Engineer: The target is an ABM domain-containing protein: MYLLQGKLLAKEGEREQLAAILLQAAALMEQAEGCRLYAVATQAADPYGVHITELWKDQSAHDASLNVAGVRELIMQAMPLLAEPPQKGQEYTVLGGLGI

The starting design is a 94-residue minibinder: MSEEELRRRKRELEKKVKLMAKAVEGMKRPYMMEAFVEAVAERLKEDLTAEEVEMALRGAEVFIEQLREAIENGEFKSEEDRKEAEEILKELEQ

In silico complex, binder last:
């Protein structure tokens, strides 16, 4: 399995809107083959960061998720809200665990 | 917005997408910047609404600032790629 942990930084005052867009992306992942987990989170002490934790069957399943209907539109909506260049999150090979 | 104005903005977006696509080719970690360019390029193959065009052009403004930071930080596969990105940035800002 493929685990991805990333963080996006919103412009001043835009964190909640960015989080809402990512939650819409999470809802679309029901249509994505191989998505096991898609969690969107914030930290009370950080008014800018939106954190995403994803678990996929494999990397190919994750990469294919960009083709899910609606995802391209959400990317277009999110980009104007970003304060810094987006980066691919930390990638992990999952060895196992509970709940996976 | 009028049909004529929409076509003008679409042409502007098309020009910017080509430039942005060229810039991301040389980047070390293009990720969401590349995904944004690909998303806009794919959507341009169909009829865009005025709202979609405006949203994409606003996203291009963010891309431009992020490209500027990447140039300053040397986040390119080679110095040649970084110099090409500087020329692309000048064209994007015209």
């Amino acid at each position: 399995m493929y685990l991805l942990q990333g963080k996006l930084l919103a412009k001043e005052g835009e964190r909640e809107q960015l989080a809402a867009i990512l939650l819409q992306a999470a809802a679309l992942m029901e249509q994505a083959e191989g998505c096991r987990l898609y969690a969107v989170a914030t930290q009370a002490a950080d008014p800018y960061g939106v954190h995403i934790t994803e678990l996929w069957k494999d990397q190919s399943a994750h990469d294919a998720s960009l083709n899910v209907a609606g995802v391209r539109e959400l990317i277009m909506q999110a980009m104007p809200l970003l304060a810094e260049p987006p980066q691919k999150g930390q990638e992990y090979t999952v060895l196992g665990g509970l709940g996976i | 917005m009028s049909e004529e104005e929409l076509r003008r903005r679409k042409r502007e977006l098309e020009k910017k997408v080509k430039l942005m696509a060229k810039a991301v080719e040389g980047m070390k970690r293009p990720y969401m910047m590349e995904a944004f360019v690909e998303a806009v390029a794919e959507r341009l193959k169909e009829d865009l609404t005025a709202e979609e065009v405006e949203m994409a052009l606003r996203g291009a403004e963010v891309f431009i600032e992020q490209l500027r930071e990447a140039i300053e930080n040397g986040e390119f596969k080679s110095e040649e790629d970084r110099k090409e990105a500087e020329e692309i940035l000048k064209e994007l800002e015209q």

How does it sit?

Analyst: All the structures and binding outcomes here are computed, and none is measured. The binder uses its second and third helices. On helix 2, Phe36, Ala39, Val40 and Arg43 gather around target Met76. Phe36 also meets target Met79, Ala39 meets target Arg72, and Met32 rests on target Pro86. On helix 3, Met55 touches target Met76 and Gln77, while Arg58, Val62 and Gln66 lie against target Pro80, Met79 and Pro85, respectively.

Engineer: Label the binder mutation p.Phe36Ile as gain, loss or neutral for binding.

Analyst: A predicted loss. Phe36 spans target Met76 and Met79, and with isoleucine the binder has no reliable placement. A shorter, branched side chain probably cannot replace the broad ring against these methionines. The starting design remains the current lead.

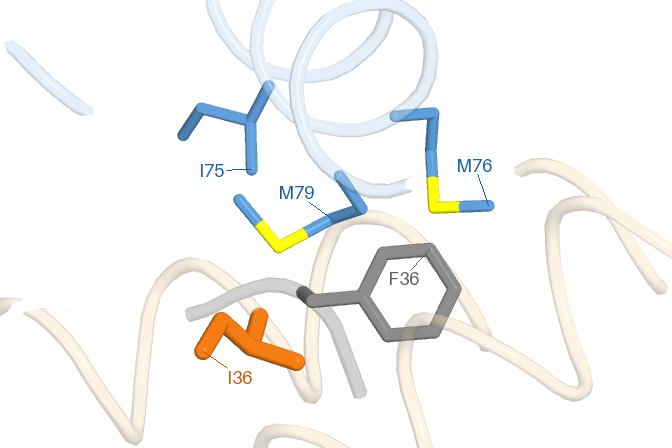
The p.Phe36Ile site with target Ile75, Met76 and Met79, showing the old side chain in gray, the new in orange and target residues in blue. In every panel, a dashed line is a polar contact in that particular model; the description keeps to bonds found in a majority of the models.

Engineer: Evaluate the effect of p.Met32Val on affinity.

Analyst: Predicted affinity increases, and this becomes the current lead. Valine keeps methionine's contact with target Pro86, while binder Met55 leaves target Met76. A compact side chain may be easier to seat here, though the contacts alone don't explain the gain.

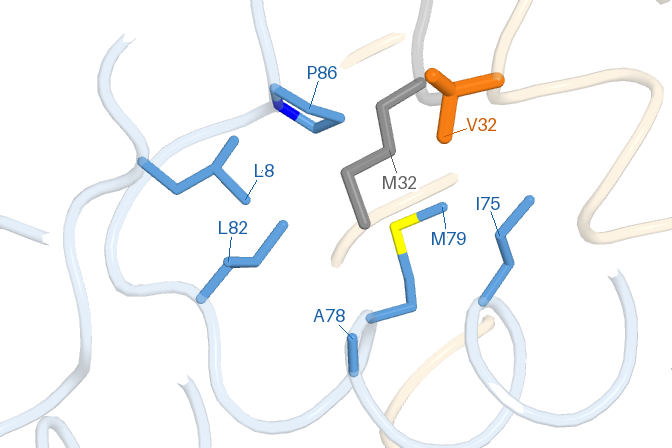
The p.Met32Val site with target residues including Met79, Leu82 and Pro86.

Engineer: True or false: p.Ala35Glu makes it a weaker binder.

Analyst: False; predicted binding barely shifts, so the current lead stays. Ala35 on helix 2 rests against target Ile75, which glutamate only grazes. The binder moves, bringing its Ala39 to target Ile75, its Glu42 to target Arg72 and its Arg43 into a salt bridge with target Glu73. Binder Gln66 loses its hydrogen bond to the backbone of target Pro86, perhaps offsetting those additions.

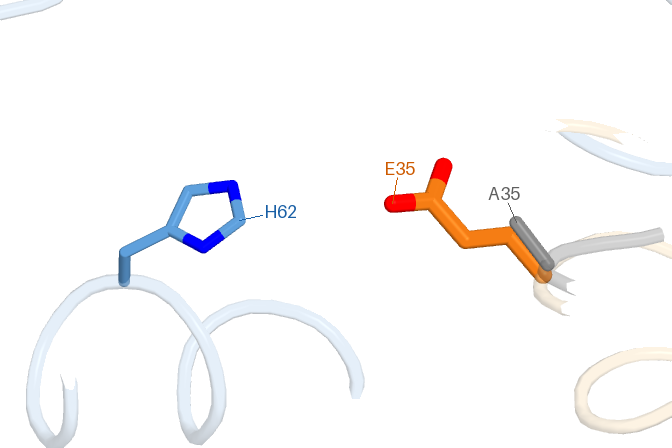
The p.Ala35Glu site with target His62, the old binder overlaid on the new pose.

Engineer: Tell me whether p.Ala39Val with p.Gln66Leu gains or loses affinity.

Analyst: It loses a great deal of predicted affinity, and no dependable pose emerges. Valine adds bulk where Ala39 meets target Arg72. Gln66 lies along target Pro85 and Pro86, and leucine cannot supply its hydrogen bond. Either mutation could be responsible.

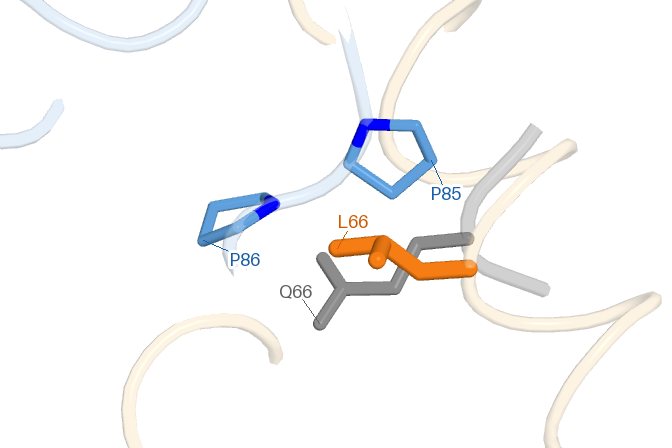
The p.Gln66Leu site with target Pro85 and Pro86.

Engineer: True or false: compared with the current lead, p.Ala39Leu changes binding very little.

Analyst: False; modelled binding deteriorates. Leucine reaches target Ile75 and Met76 as well as alanine's partner, Arg72, but the binder sits differently. The extra bulk may prevent the original close approach, so touching more residues need not mean fitting better.

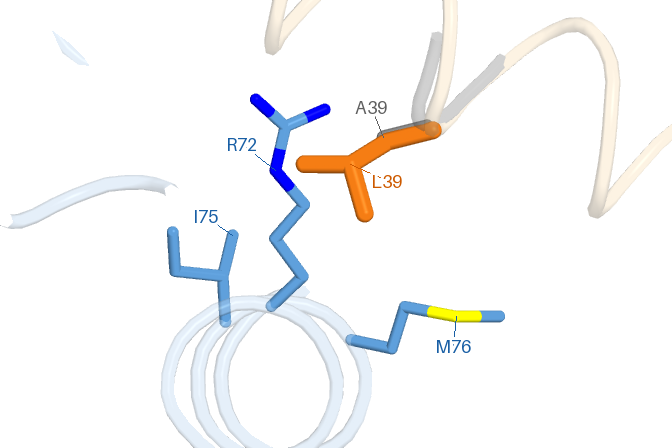
The p.Ala39Leu site with target Arg72, Ile75 and Met76, the old binder overlaid on the new pose.

Engineer: Is p.Phe36Asp with p.Val40Ile a gain, a loss or neutral?

Analyst: A computed loss. Phe36 and Val40 both cover target Met76, with the ring extending to Met79. The variant adopts another pose, in which neither replacement keeps a stable contact. A carboxylate is probably ill suited to this nonpolar patch, but the step doesn't separate the mutations.

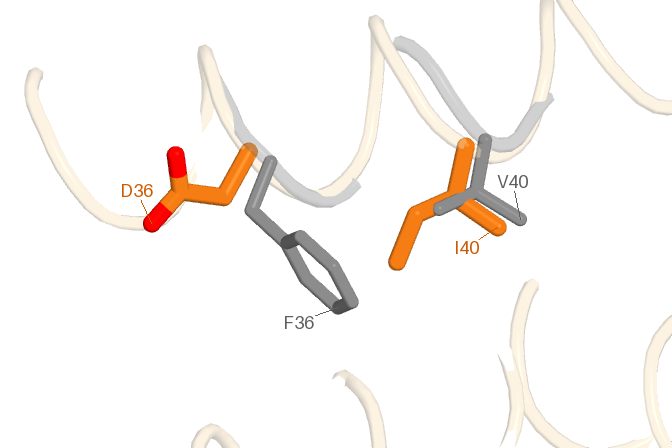
The p.Phe36Asp and p.Val40Ile sites, the old binder overlaid on the new pose, with no target residue near enough to draw.

Engineer: What do p.Phe36Leu and p.Val62Phe together do to affinity?

Analyst: Predicted affinity decreases sharply, leaving the binder's position uncertain. Phe36 and Val62 meet target Met79 from different helices. Removing a ring from one and adding it to the other keeps both hydrophobic, which suggests that shape matters too.

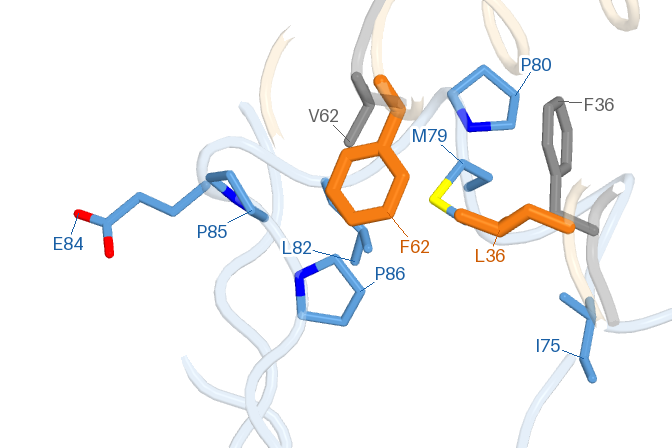
The p.Phe36Leu and p.Val62Phe sites overlaid on the earlier pose, with target residues including Ile75, Met79 and Pro85.

Engineer: True or false: p.Met55Arg with p.Val62Trp weakens binding.

Analyst: True, it is predicted to be much weaker. Met55 touches target Gln77 and Val62 touches target Met79, whereas the variant finds no convincing placement. The large indole may crowd the interface, though the new charge could also contribute.

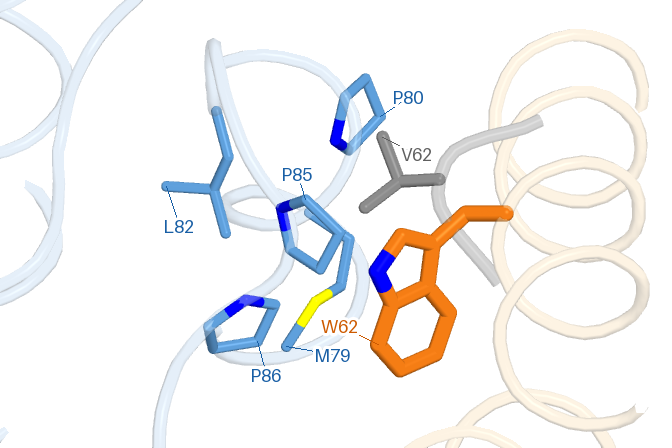
The p.Val62Trp site with target residues including Met79, Pro80 and Pro85.

Engineer: Does p.Val62Phe alone gain or lose affinity?

Analyst: It loses heavily in the prediction, again without a trustworthy pose. This step isolates binder position 62, and suggests that the space beside target Met79 accommodates valine but is too tight for an aromatic ring.

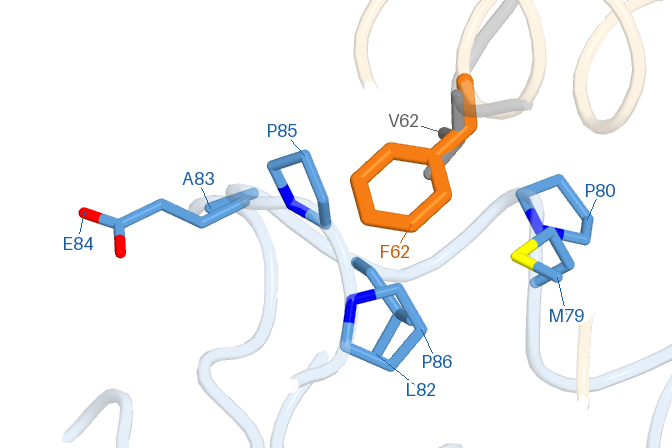
The p.Val62Phe site overlaid on the earlier pose, with target residues including Met79, Pro80 and Pro85.

Engineer: True or false: p.Glu69Arg makes little difference to binding.

Analyst: False; predicted binding improves greatly, and the current lead now carries Val32 and Arg69. Both glutamate and arginine reach from helix 3 to target Pro85, while binder Val32 loses its contact with target Pro86. Reversing the charge may suit nearby target Glu84, but no salt bridge appears, so that is only an inference.

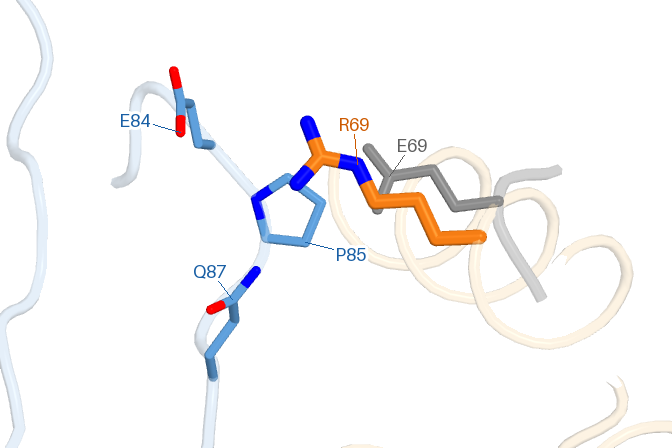
The p.Glu69Arg site with target Glu84, Pro85 and Gln87.

Engineer: Label p.Arg43Lys as gain, loss or neutral.

Analyst: A large predicted loss. Lysine retains both the positive charge and the contact with target Met76, and binder Met55 returns to that methionine. The contacts don't account for the drop; arginine's longer reach or flat guanidinium group may matter.

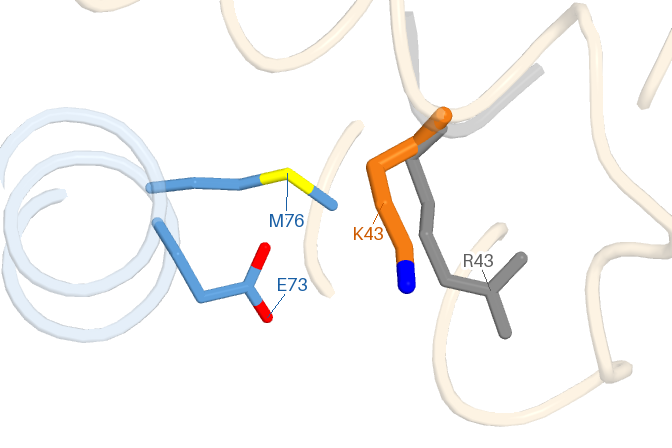
The p.Arg43Lys site with target Glu73 and Met76.

Engineer: Evaluate p.Phe36Leu on its own.

Analyst: Computed affinity decreases steeply, and the binder can no longer be placed with confidence. Leucine is nonpolar and suits a helix, yet like isoleucine it seems unable to stand in for the aromatic face against target Met76 and Met79.

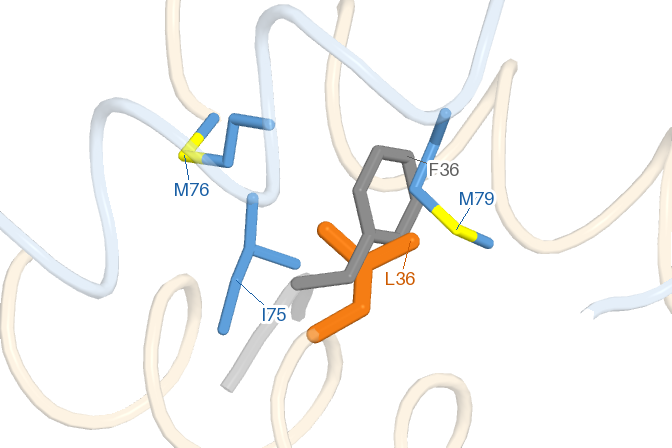
The p.Phe36Leu site with target Ile75, Met76 and Met79.

Engineer: True or false: p.Ala39Ile with p.Val53Ile gives a weaker binder.

Analyst: True, far weaker by prediction, with no settled pose. In the current lead, Ala39 nestles against target Arg72 and Met76, while Val53 on helix 3 has no consistent target contact. Crowding at position 39 would agree with the leucine result there, but an effect of Ile53 cannot be excluded.

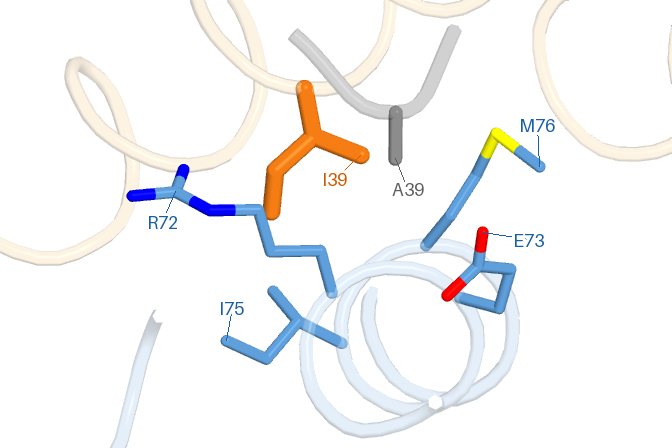
The p.Ala39Ile site with target Arg72, Glu73, Ile75 and Met76.

Engineer: Tell me whether p.Arg29Gln with p.Phe36Trp gains or loses affinity.

Analyst: It loses predicted affinity. Arg29, in a binder loop, forms a salt bridge with target Glu91 while sitting near the like charge of target Lys88; glutamate gives up both. Tryptophan keeps target Met79 but trades Met76 for Ile75. Binder Met55 picks up target Met76, and binder Gln66 leaves target Pro86. The missing bridge or the larger ring could each carry the cost.

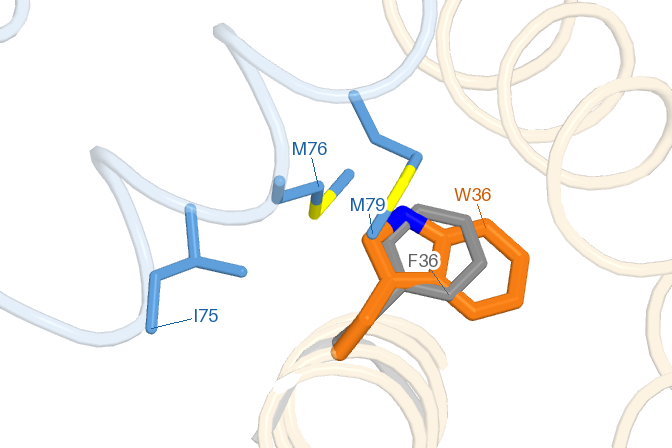
The p.Phe36Trp site with target Ile75, Met76 and Met79.

Engineer: True or false: against the current lead, p.Ala35Ser hardly changes binding.

Analyst: False; modelled binding deteriorates severely. Alanine brushes target Arg72 and Ile75, and serine brushes Leu66 and Ile75. Binder Val32 regains target Pro86, but binder Glu65 and Gln66 lose target Pro85 and Pro86, respectively. Serine's lower preference for helices may contribute, although these light contacts don't explain so large a fall.

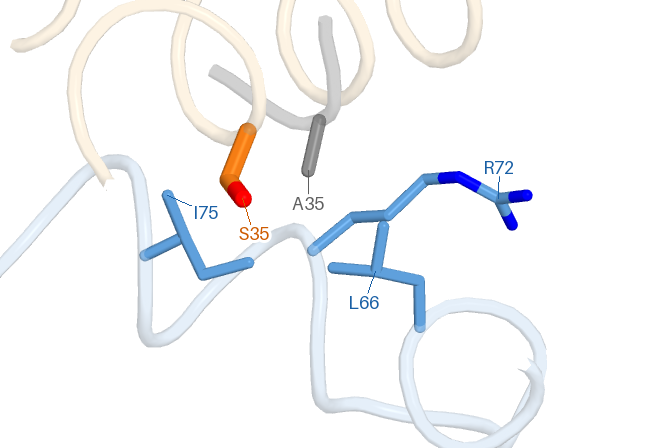
The p.Ala35Ser site with target Leu66, Arg72 and Ile75.

Engineer: Gain, loss or neutral for p.Tyr31Phe?

Analyst: A large computed loss. Tyr31 on helix 2 leans on target Leu66, whereas phenylalanine only skims target Asp63, Leu66 and Lys88. The hydroxyl may help position the ring in these partly polar surroundings, though no specific hydrogen bond is evident.

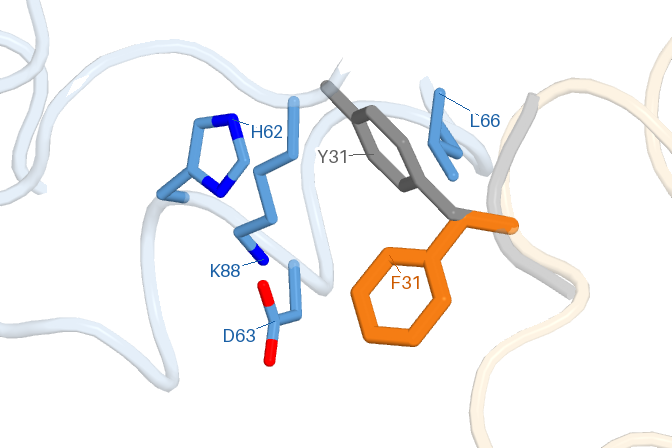
The p.Tyr31Phe site with target His62, Asp63, Leu66 and Lys88.

Engineer: How does p.Gln66Ile affect affinity?

Analyst: Expected affinity decreases greatly. Isoleucine lies against target Pro85 and Pro86 as glutamine does, but binder Met55 loses target Pro80 and binder Glu65 loses target Pro85. Branching close to the backbone may disturb how helix 3 sits.

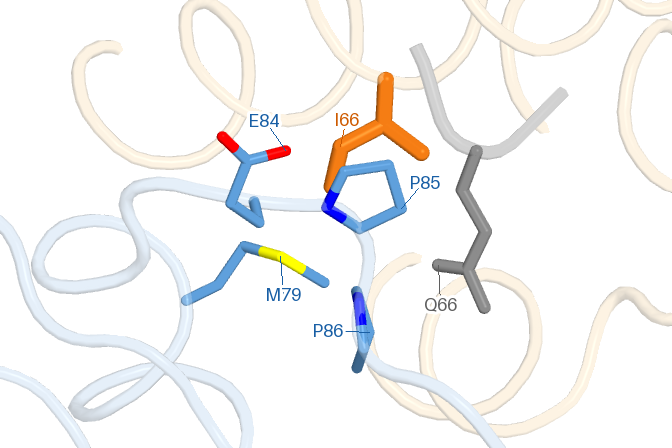
The p.Gln66Ile site with target Met79, Glu84, Pro85 and Pro86.

Engineer: True or false: p.Ala35Lys with p.Glu65Lys weakens binding.

Analyst: False, it is predicted to bind more strongly and becomes the current lead. Where alanine makes only glancing contact, Lys35 lies along target Leu66, Arg72 and Ile75 and hydrogen-bonds to Asn67. Lys65 keeps glutamate's contact with target Pro85 and adds a hydrogen bond to the backbone of target Ala83. Binder Glu38 gains target Arg72 and binder Val62 gains target Pro85, while binder Gln66 leaves target Pro86. Each lysine offers a long nonpolar stem with a hydrogen-bonding tip, but neither can be credited alone.

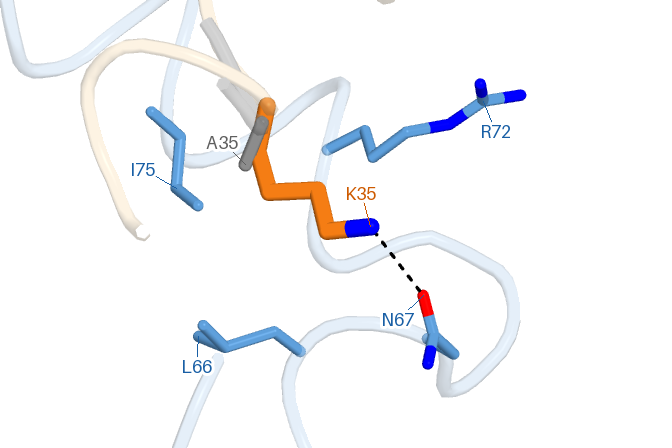
The p.Ala35Lys site with target Leu66, Asn67, Arg72 and Ile75.

Engineer: Which design is best overall?

Analyst: The one combining p.Met32Val, p.Ala35Lys, p.Glu65Lys and p.Glu69Arg. It ranks far above the start in predicted binding, with a confidently modelled interface: MSEEELRRRKRELEKKVKLMAKAVEGMKRPYVMEKFVEAVAERLKEDLTAEEVEMALRGAEVFIKQLRRAIENGEFKSEEDRKEAEEILKELEQ

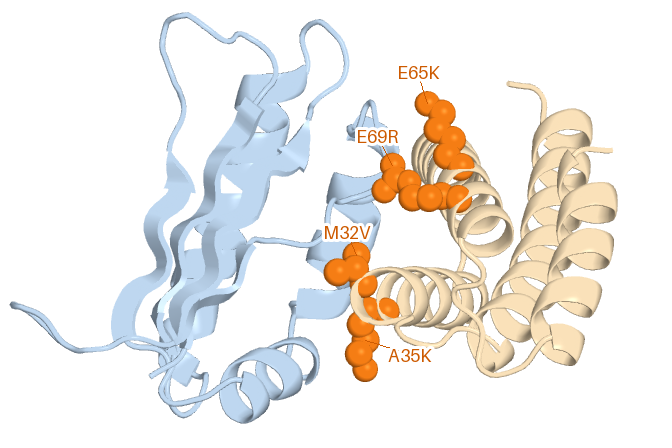
The whole final complex, with the target pale blue, the binder pale orange and side chains that differ from the start as orange spheres.

Engineer: What does this target want from a binder?

Analyst: The predictions favor a closely fitted cover over target Met76 and Met79. On the binder, that means phenylalanine at 36, a small alanine at 39 and a compact valine at 62, with Val40 alongside and arginine rather than lysine at 43. Earlier in helix 2, they favor tyrosine at 31 against target Leu66, and valine over methionine at 32. Facing the target's Pro85 loop, they prefer glutamine to isoleucine at 66 and arginine to glutamate at 69. Lysines at 35 and 65, taken together, add hydrogen bonds around the edge.

They argue against replacing the ring at binder position 36, adding bulk at 39 or 62, or putting serine at 35. They also counsel care with seemingly conservative swaps, especially at 31 and 43.